Nanobody design against an archaeal YdhG-like domain-containing protein

The target is a YdhG-like domain-containing protein from Archaea, with the sequence: MSCKKVTTVDEYIKEAELLLRPLCERACDLLRSAAPGLREGIKWGAPNWSGNGNVCGLGAFSQHVDLFFFFGARLDDPRGLLEGTGKGMRHVKLFPGAEIDESGIRELTARAIALDAGSG

The starting nanobody, numbered sequentially along its chain, is: EVQLVESGGGLVQPGGSLRLSCAASGFTFSDSFMSWVRQAPGKGLEWVATIYPFDDSTDYVDSVKGRFTISRDNAKKSLYLQMNSLRAEDTAVYYCAKDVFIVLSSDYRGQGTLVTVSS

This is the structural model for those sequences.
Amino acid sequence: MSCKKVTTVDEYIKEAELLLRPLCERACDLLRSAAPGLREGIKWGAPNWSGNGNVCGLGAFSQHVDLFFFFGARLDDPRGLLEGTGKGMRHVKLFPGAEIDESGIRELTARAIALDAGSG
Amino acid sequence: EVQLVESGGGLVQPGGSLRLSCAASGFTFSDSFMSWVRQAPGKGLEWVATIYPFDDSTDYVDSVKGRFTISRDNAKKSLYLQMNSLRAEDTAVYYCAKDVFIVLSSDYRGQGTLVTVSS
Repeated sequence: MSCKKVTTVDEYIKEAELLLRPLCERACDLLRSAAPGLREGIKWGAPNWSGNGNVCGLGAFSQHVDLFFFFGARLDDPRGLLEGTGKGMRHVKLFPGAEIDESGIRELTARAIALDAGSG
Repeated sequence: EVQLVESGGGLVQPGGSLRLSCAASGFTFSDSFMSWVRQAPGKGLEWVATIYPFDDSTDYVDSVKGRFTISRDNAKKSLYLQMNSLRAEDTAVYYCAKDVFIVLSSDYRGQGTLVTVSS
């Protein structure tokens, strides 16, 4: 028996912990506004934005939200927003009640979009 | 259906080590976010670590960085948590979870394995 599957980003946000929903909504609005030309959907059970390939997404955890960038290791990060280890993926970790560097995230997203377009 | 079965918990002294395992079935394991979450007595769920799909990138809550290592074996559909330098505050029921934000749904986590760190 498979449980309820989310199929849209809005469904995903409604399934998040109640205390995290405002943060998920804000993060989603930020990515939507920064990447209006990307396809939005659900991949691997989480919101995904893609162009030629995968660009970014978000994952809600029990106490925080990650904005992840599939090729984050290749992005310039002068503000030091990216965390994580591994071959390519990096993320920005967001906490309820904490300050969000929206302009920095928009810059990262723009760089990720440019990287995706050049890899085409 | 998604099935997750945790094992490897037990009683250990402070400073000791344990290795938790999680056997998974009912989904494409390599394509999933996989996490460990824990619940200390009388507390809510705390996210501990995640391993990402694609390239197995990892992330940890600050309190366990440098002590815990999440890993997985896609061929065996198994998730692991190597826990070193254990502290009393690591005492909890540890759950293996698929698709992290839906961790409270019974369909996305196992029944848990108890880790007790006590002198």

All structures and rankings here come from prediction, and none reflects a measurement.

The first candidate mutates the binder's serine 35 to glycine in CDR1 and aspartate 59 to methionine in CDR2, and it ranks worse than the starting design, which remains the incumbent. Ser35 only grazes target Phe61, whereas Asp59 hydrogen-bonds to target His91 and forms a salt bridge with target Lys93. Losing that polar pairing is a plausible cost, but the mutant cannot be placed reliably enough to tell.

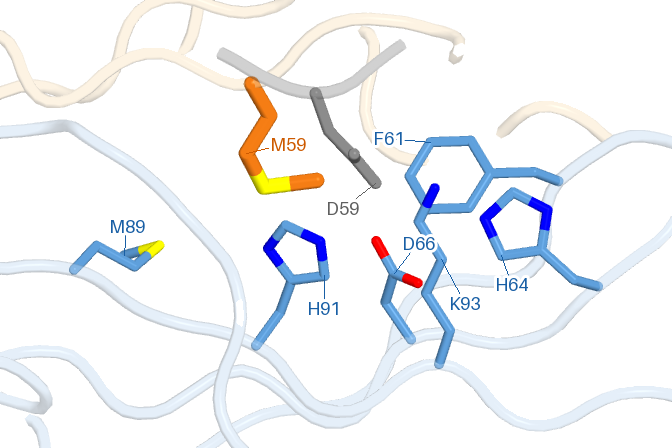
Aspartate 59 to methionine near target His91 and Lys93, with the old side chain gray, the new one orange and target residues blue. Only one of the repeated predictions is pictured each time, with dashes for its possible hydrogen bonds; only those that persist from model to model count as bonds in the text.

Mutating tyrosine 108 to glutamine in CDR3 leaves predicted affinity about level, and the incumbent stays. Either side chain rests against target Cys3, so this contact does not appear to need an aromatic ring.

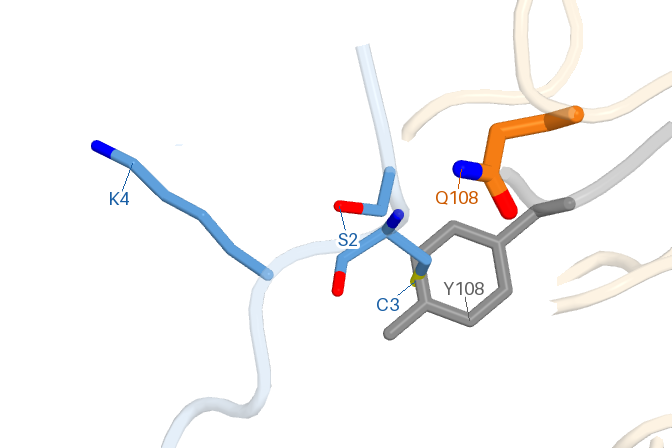
Tyrosine 108 to glutamine, beside target Ser2, Cys3 and Lys4.

Aspartate 31 to arginine in CDR1, paired with aspartate 99 to glycine in CDR3, ranks about the same and is not kept. Position 31 lies against target Trp44 with either charge. Gly99 gives up only a glancing contact with that tryptophan, and binder Phe101 leaves target Tyr12 without an evident net cost.

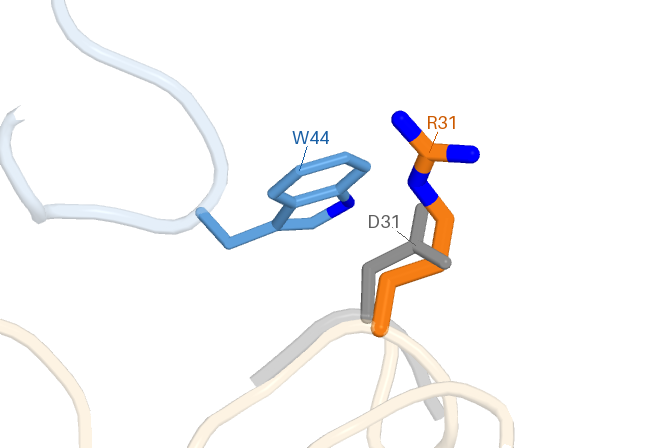
Aspartate 31 to arginine, next to target Trp44.

A candidate combining aspartate 99 to asparagine and isoleucine 102 to arginine, both in CDR3, outperforms the incumbent in silico and replaces it. Ile102 has no consistent partner, while Arg102 meets target Glu15 and forms a salt bridge. Position 99 sheds a negative charge and stays marginal, brushing target Gly45 instead of Trp44. The salt bridge is the visible gain, although either mutation could be responsible.

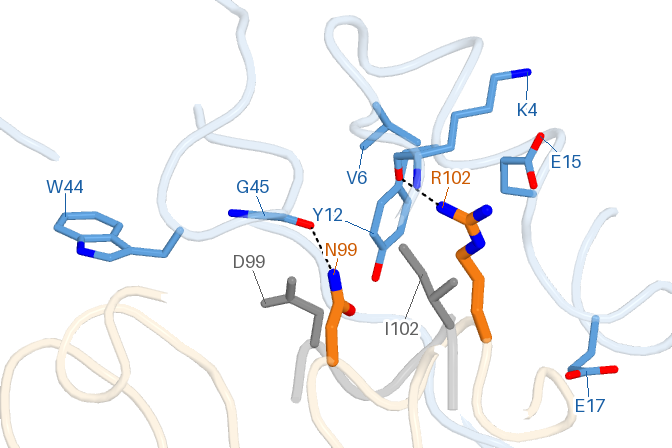
Isoleucine 102 to arginine and aspartate 99 to asparagine, with target Glu15, Trp44 and Gly45.

With threonine 50 to glutamine and serine 57 to tyrosine in CDR2, computed binding goes up, and both carry forward. Gln50 keeps threonine's contact with target Phe61, and its longer amide side chain reaches target His64 and Asp66 to form hydrogen bonds. Tyr57 trades a hydrogen bond to the target backbone at Met89 for one at Glu83, spreads over the surrounding loop and bonds to target His91. Meanwhile, binder Asp55 loses its bonds to the backbone of target Gly88 and Met89, so the gain is the net result of several exchanges.

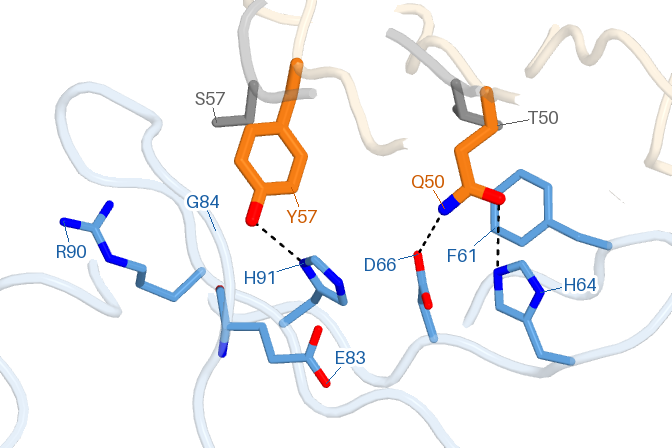
Serine 57 to tyrosine and threonine 50 to glutamine, among target His64, Asp66, Glu83 and His91.

Next comes arginine 102 to glycine alone, and predicted affinity increases, making this the incumbent. In the preceding model, Arg102 has already lost its salt bridge and sits against target Glu17, near the like charge of target Arg21. Gly102 instead makes a main-chain hydrogen bond with the backbone of target Ala60, which binder Asn99 now bonds to as well. Binder Phe33 and Val100 gain contact with target Trp44 and Cys3, respectively. Removing the side chain probably relieves repulsion and lets CDR3 settle against the target strand.

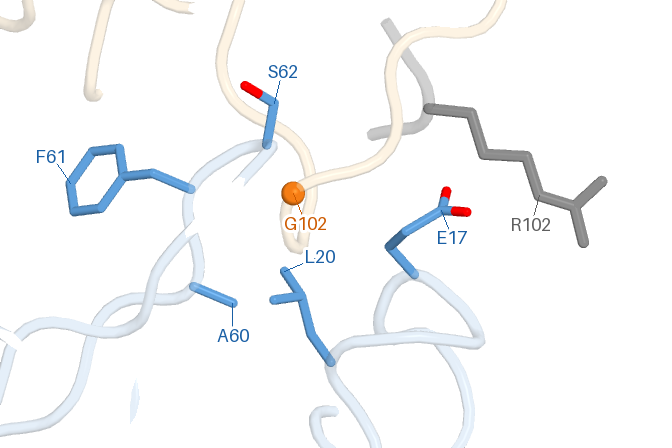
Arginine 102 to glycine near target Glu17 and Ala60, with the old binder laid onto the new pose.

Phenylalanine 54 to isoleucine, together with the reversion of tyrosine 57 to serine, ranks better, and both CDR2 mutations are kept. Ile54 holds on to target Trp44 and Met89 while giving up Phe68 and Phe70. Ser57 hydrogen-bonds to the target backbone at Thr85 and Met89, and binder Asp55 recovers its bonds to target Gly88 and Met89. The smaller pair may fit this glycine-rich loop better, though their separate contributions are unknown.

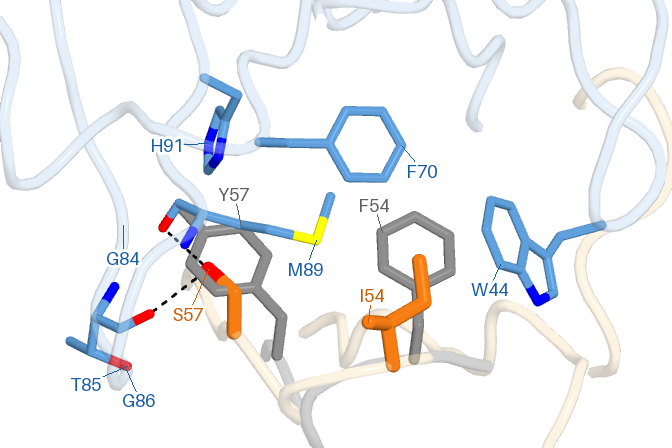
Tyrosine 57 to serine and phenylalanine 54 to isoleucine, with target Trp44, Phe70, Thr85 and Met89.

Glutamine 50 to threonine in CDR2 and valine 100 to glycine in CDR3 together rank far worse and are dropped. Thr50 still touches target Phe61 but forms no hydrogen bonds with His64 or Asp66, and binder Tyr52 loses its packing against target Phe61 and Asp66. Gly100 also lets go of target Cys3. This candidate alone cannot apportion the loss.

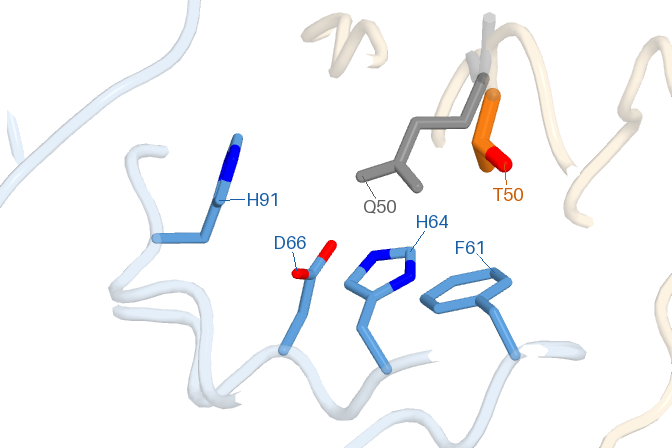
Glutamine 50 to threonine, facing target Phe61, His64 and Asp66.

Threonine 58 to glutamine in CDR2 performs on a par with the incumbent in silico and is not adopted. Some hydrogen bonding to target Thr85 disappears, but the bond between the two backbones survives, which may be why the swap matters little.

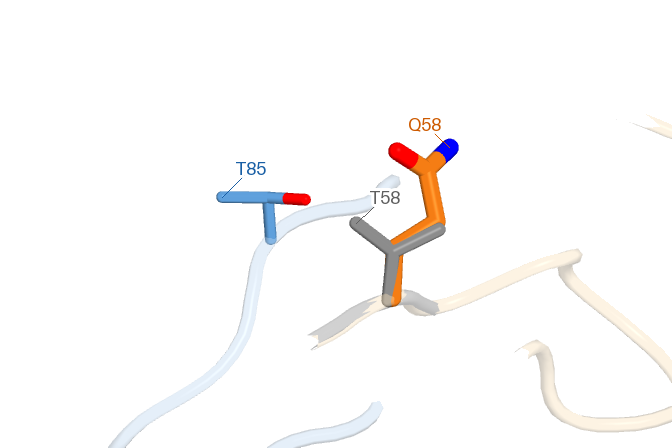
Threonine 58 to glutamine, alongside target Thr85.

On mutating phenylalanine 33 to valine in CDR1, predicted affinity decreases sharply, and the incumbent stands. The Phe33 ring nestles among target Trp44, Ala46, Phe61 and Phe68. The mutant yields no dependable model of the complex, but valine is presumably too short to fill this largely aromatic patch, despite being hydrophobic.

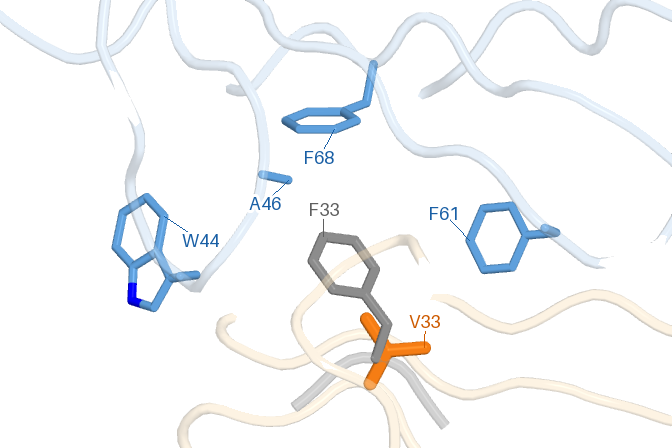
Phenylalanine 33 to valine, amid target Trp44, Ala46, Phe61 and Phe68.

The CDR2 pair of tyrosine 52 to isoleucine and threonine 58 to glutamine underperforms heavily in silico and is set aside. Ile52 retains contact with target Phe68 and Met89 but loses Phe61 and Asp66, including the hydrogen bond to that aspartate. Gln58 keeps its backbone bonds to target Thr85. Since Gln58 alone is about neutral, the loss of Tyr52's ring and hydroxyl is the likely cause.

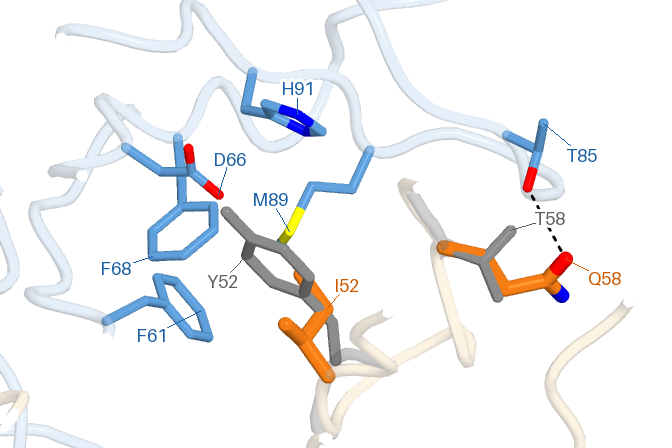
Tyrosine 52 to isoleucine and threonine 58 to glutamine, with target Phe61, Asp66, Phe68 and Thr85.

Computed binding holds steady with aspartate 31 to threonine in CDR1 and phenylalanine 101 to methionine in CDR3, so the incumbent remains. Thr31 still leans on target Trp44. Met101 preserves the contacts with target Val6, Tyr12 and Glu15 and the backbone bond with Glu17, exchanging Lys4 for Ala16. A flexible hydrophobic side chain seems an adequate substitute for the ring here.

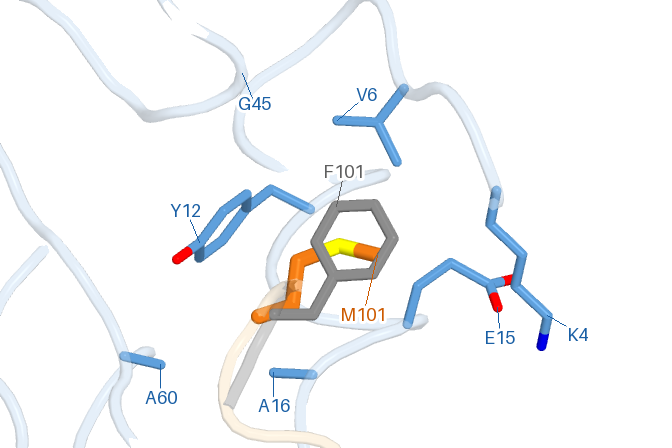
Phenylalanine 101 to methionine, near target Val6, Tyr12, Glu15 and Ala16.

Glutamine 50 to threonine, now on its own, ranks far worse, so Gln50 stays. The hydrogen bonds to target His64 and Asp66 vanish again, and binder Phe33 and Tyr52 both lose contact with target Phe61. This mutation is therefore enough for a large drop with Val100 intact. Glutamine appears both to reach the polar residues and to support the aromatic packing nearby.

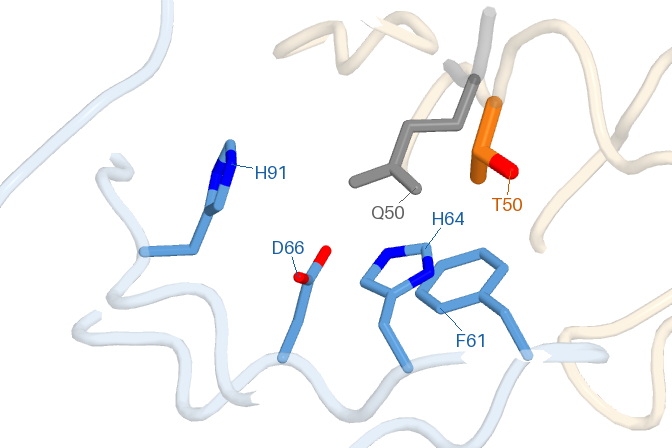
Glutamine 50 to threonine, with target Phe61, His64, Asp66 and His91.

When CDR3 takes glycine 102 to histidine and aspartate 107 to alanine, computed binding goes down steeply, and neither is retained. His102 touches target Glu15 but lacks the backbone bond to Ala60. Ala107 stays against target Met1 without aspartate's hydrogen bond to its backbone. Either loss could contribute.

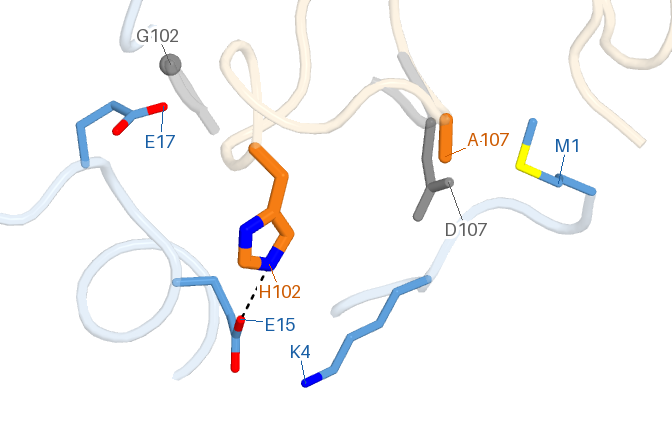
Glycine 102 to histidine and aspartate 107 to alanine near target Met1 and Glu15, with the old binder laid onto the new pose.

Isoleucine 54 to phenylalanine in CDR2, with glycine 102 to lysine in CDR3, underperforms the incumbent by a wide margin in silico and is discarded. Phe54 regains target Phe70 and Lys102 forms a salt bridge with target Glu15, yet the backbone bond to Ala60 is again absent. The added contacts apparently fail to compensate, although Phe54 may carry a cost of its own.

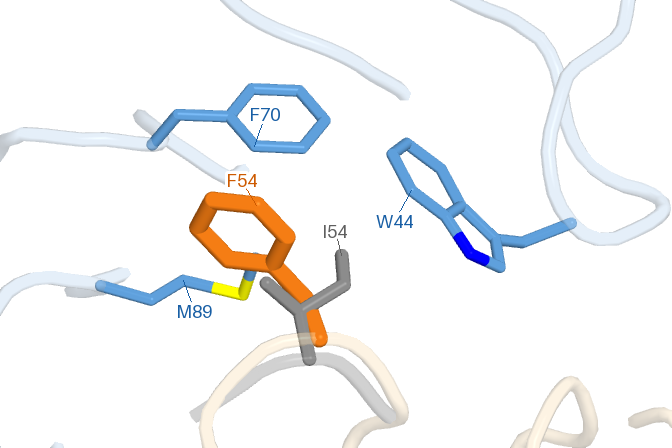
Isoleucine 54 to phenylalanine, beside target Trp44, Phe70 and Met89.

With serine 57 to proline in CDR2 and glycine 102 to glutamate in CDR3, predicted affinity decreases greatly, and the incumbent holds. Proline, which has no hydroxyl or backbone amide hydrogen, still touches target Met89 but loses the bonds to the Thr85 and Met89 backbone. Binder Asp55 also loses its bond to target Gly88. Glu102 forfeits the bond to target Ala60 and finds no lasting partner, so the penalty could arise in either loop.

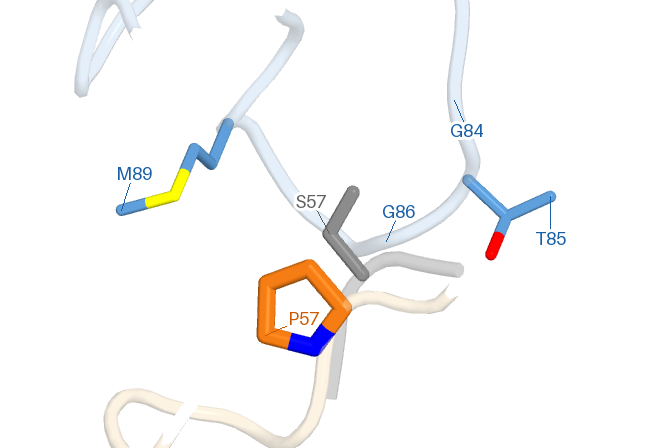
Serine 57 to proline, by target Gly84, Thr85, Gly86 and Met89.

The best design overall carries threonine 50 to glutamine, phenylalanine 54 to isoleucine, aspartate 99 to asparagine and isoleucine 102 to glycine. It ranks far better than the start, and its interface is predicted with confidence. Its sequence is: EVQLVESGGGLVQPGGSLRLSCAASGFTFSDSFMSWVRQAPGKGLEWVAQIYPIDDSTDYVDSVKGRFTISRDNAKKSLYLQMNSLRAEDTAVYYCAKNVFGVLSSDYRGQGTLVTVSS

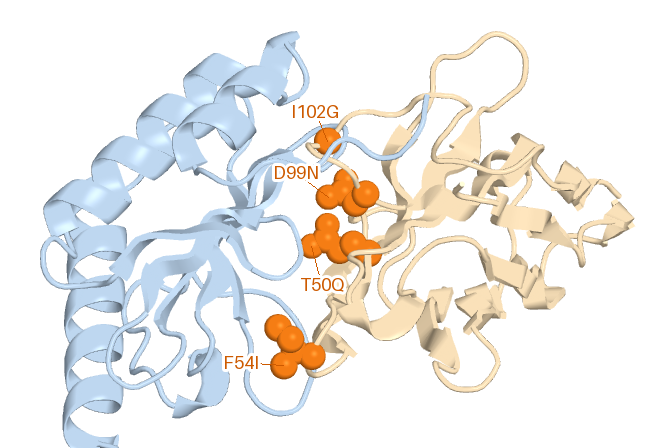
The final complex, with the target pale blue, the binder pale orange and side chains that differ from the start as orange spheres.

The predictions favor a binder that covers the target's aromatic patch of Trp44, Phe61 and Phe68 while satisfying the adjacent His64 and Asp66. On the binder, that calls for a large aromatic side chain at 33, glutamine's long amide at 50 and, very probably, tyrosine at 52. Each smaller replacement tried at these positions comes with a large predicted loss.

They also favor small residues where the binder meets exposed target backbone. Gly102, accompanied by Asn99, bonds to target Ala60, while Asp55 and Ser57, with the aliphatic Ile54 nearby, engage the target loop from Thr85 to Met89. Bulky or charged residues at 102 and proline at 57 are best avoided, although only arginine is compared with glycine in isolation. Binder Asp59 is worth keeping opposite target His91 and Lys93, on the weaker evidence of a paired mutation. Binder positions 31, 58 and 108 tolerate the substitutions tried, and 101 accepts methionine, but none of these changes brings a predicted gain.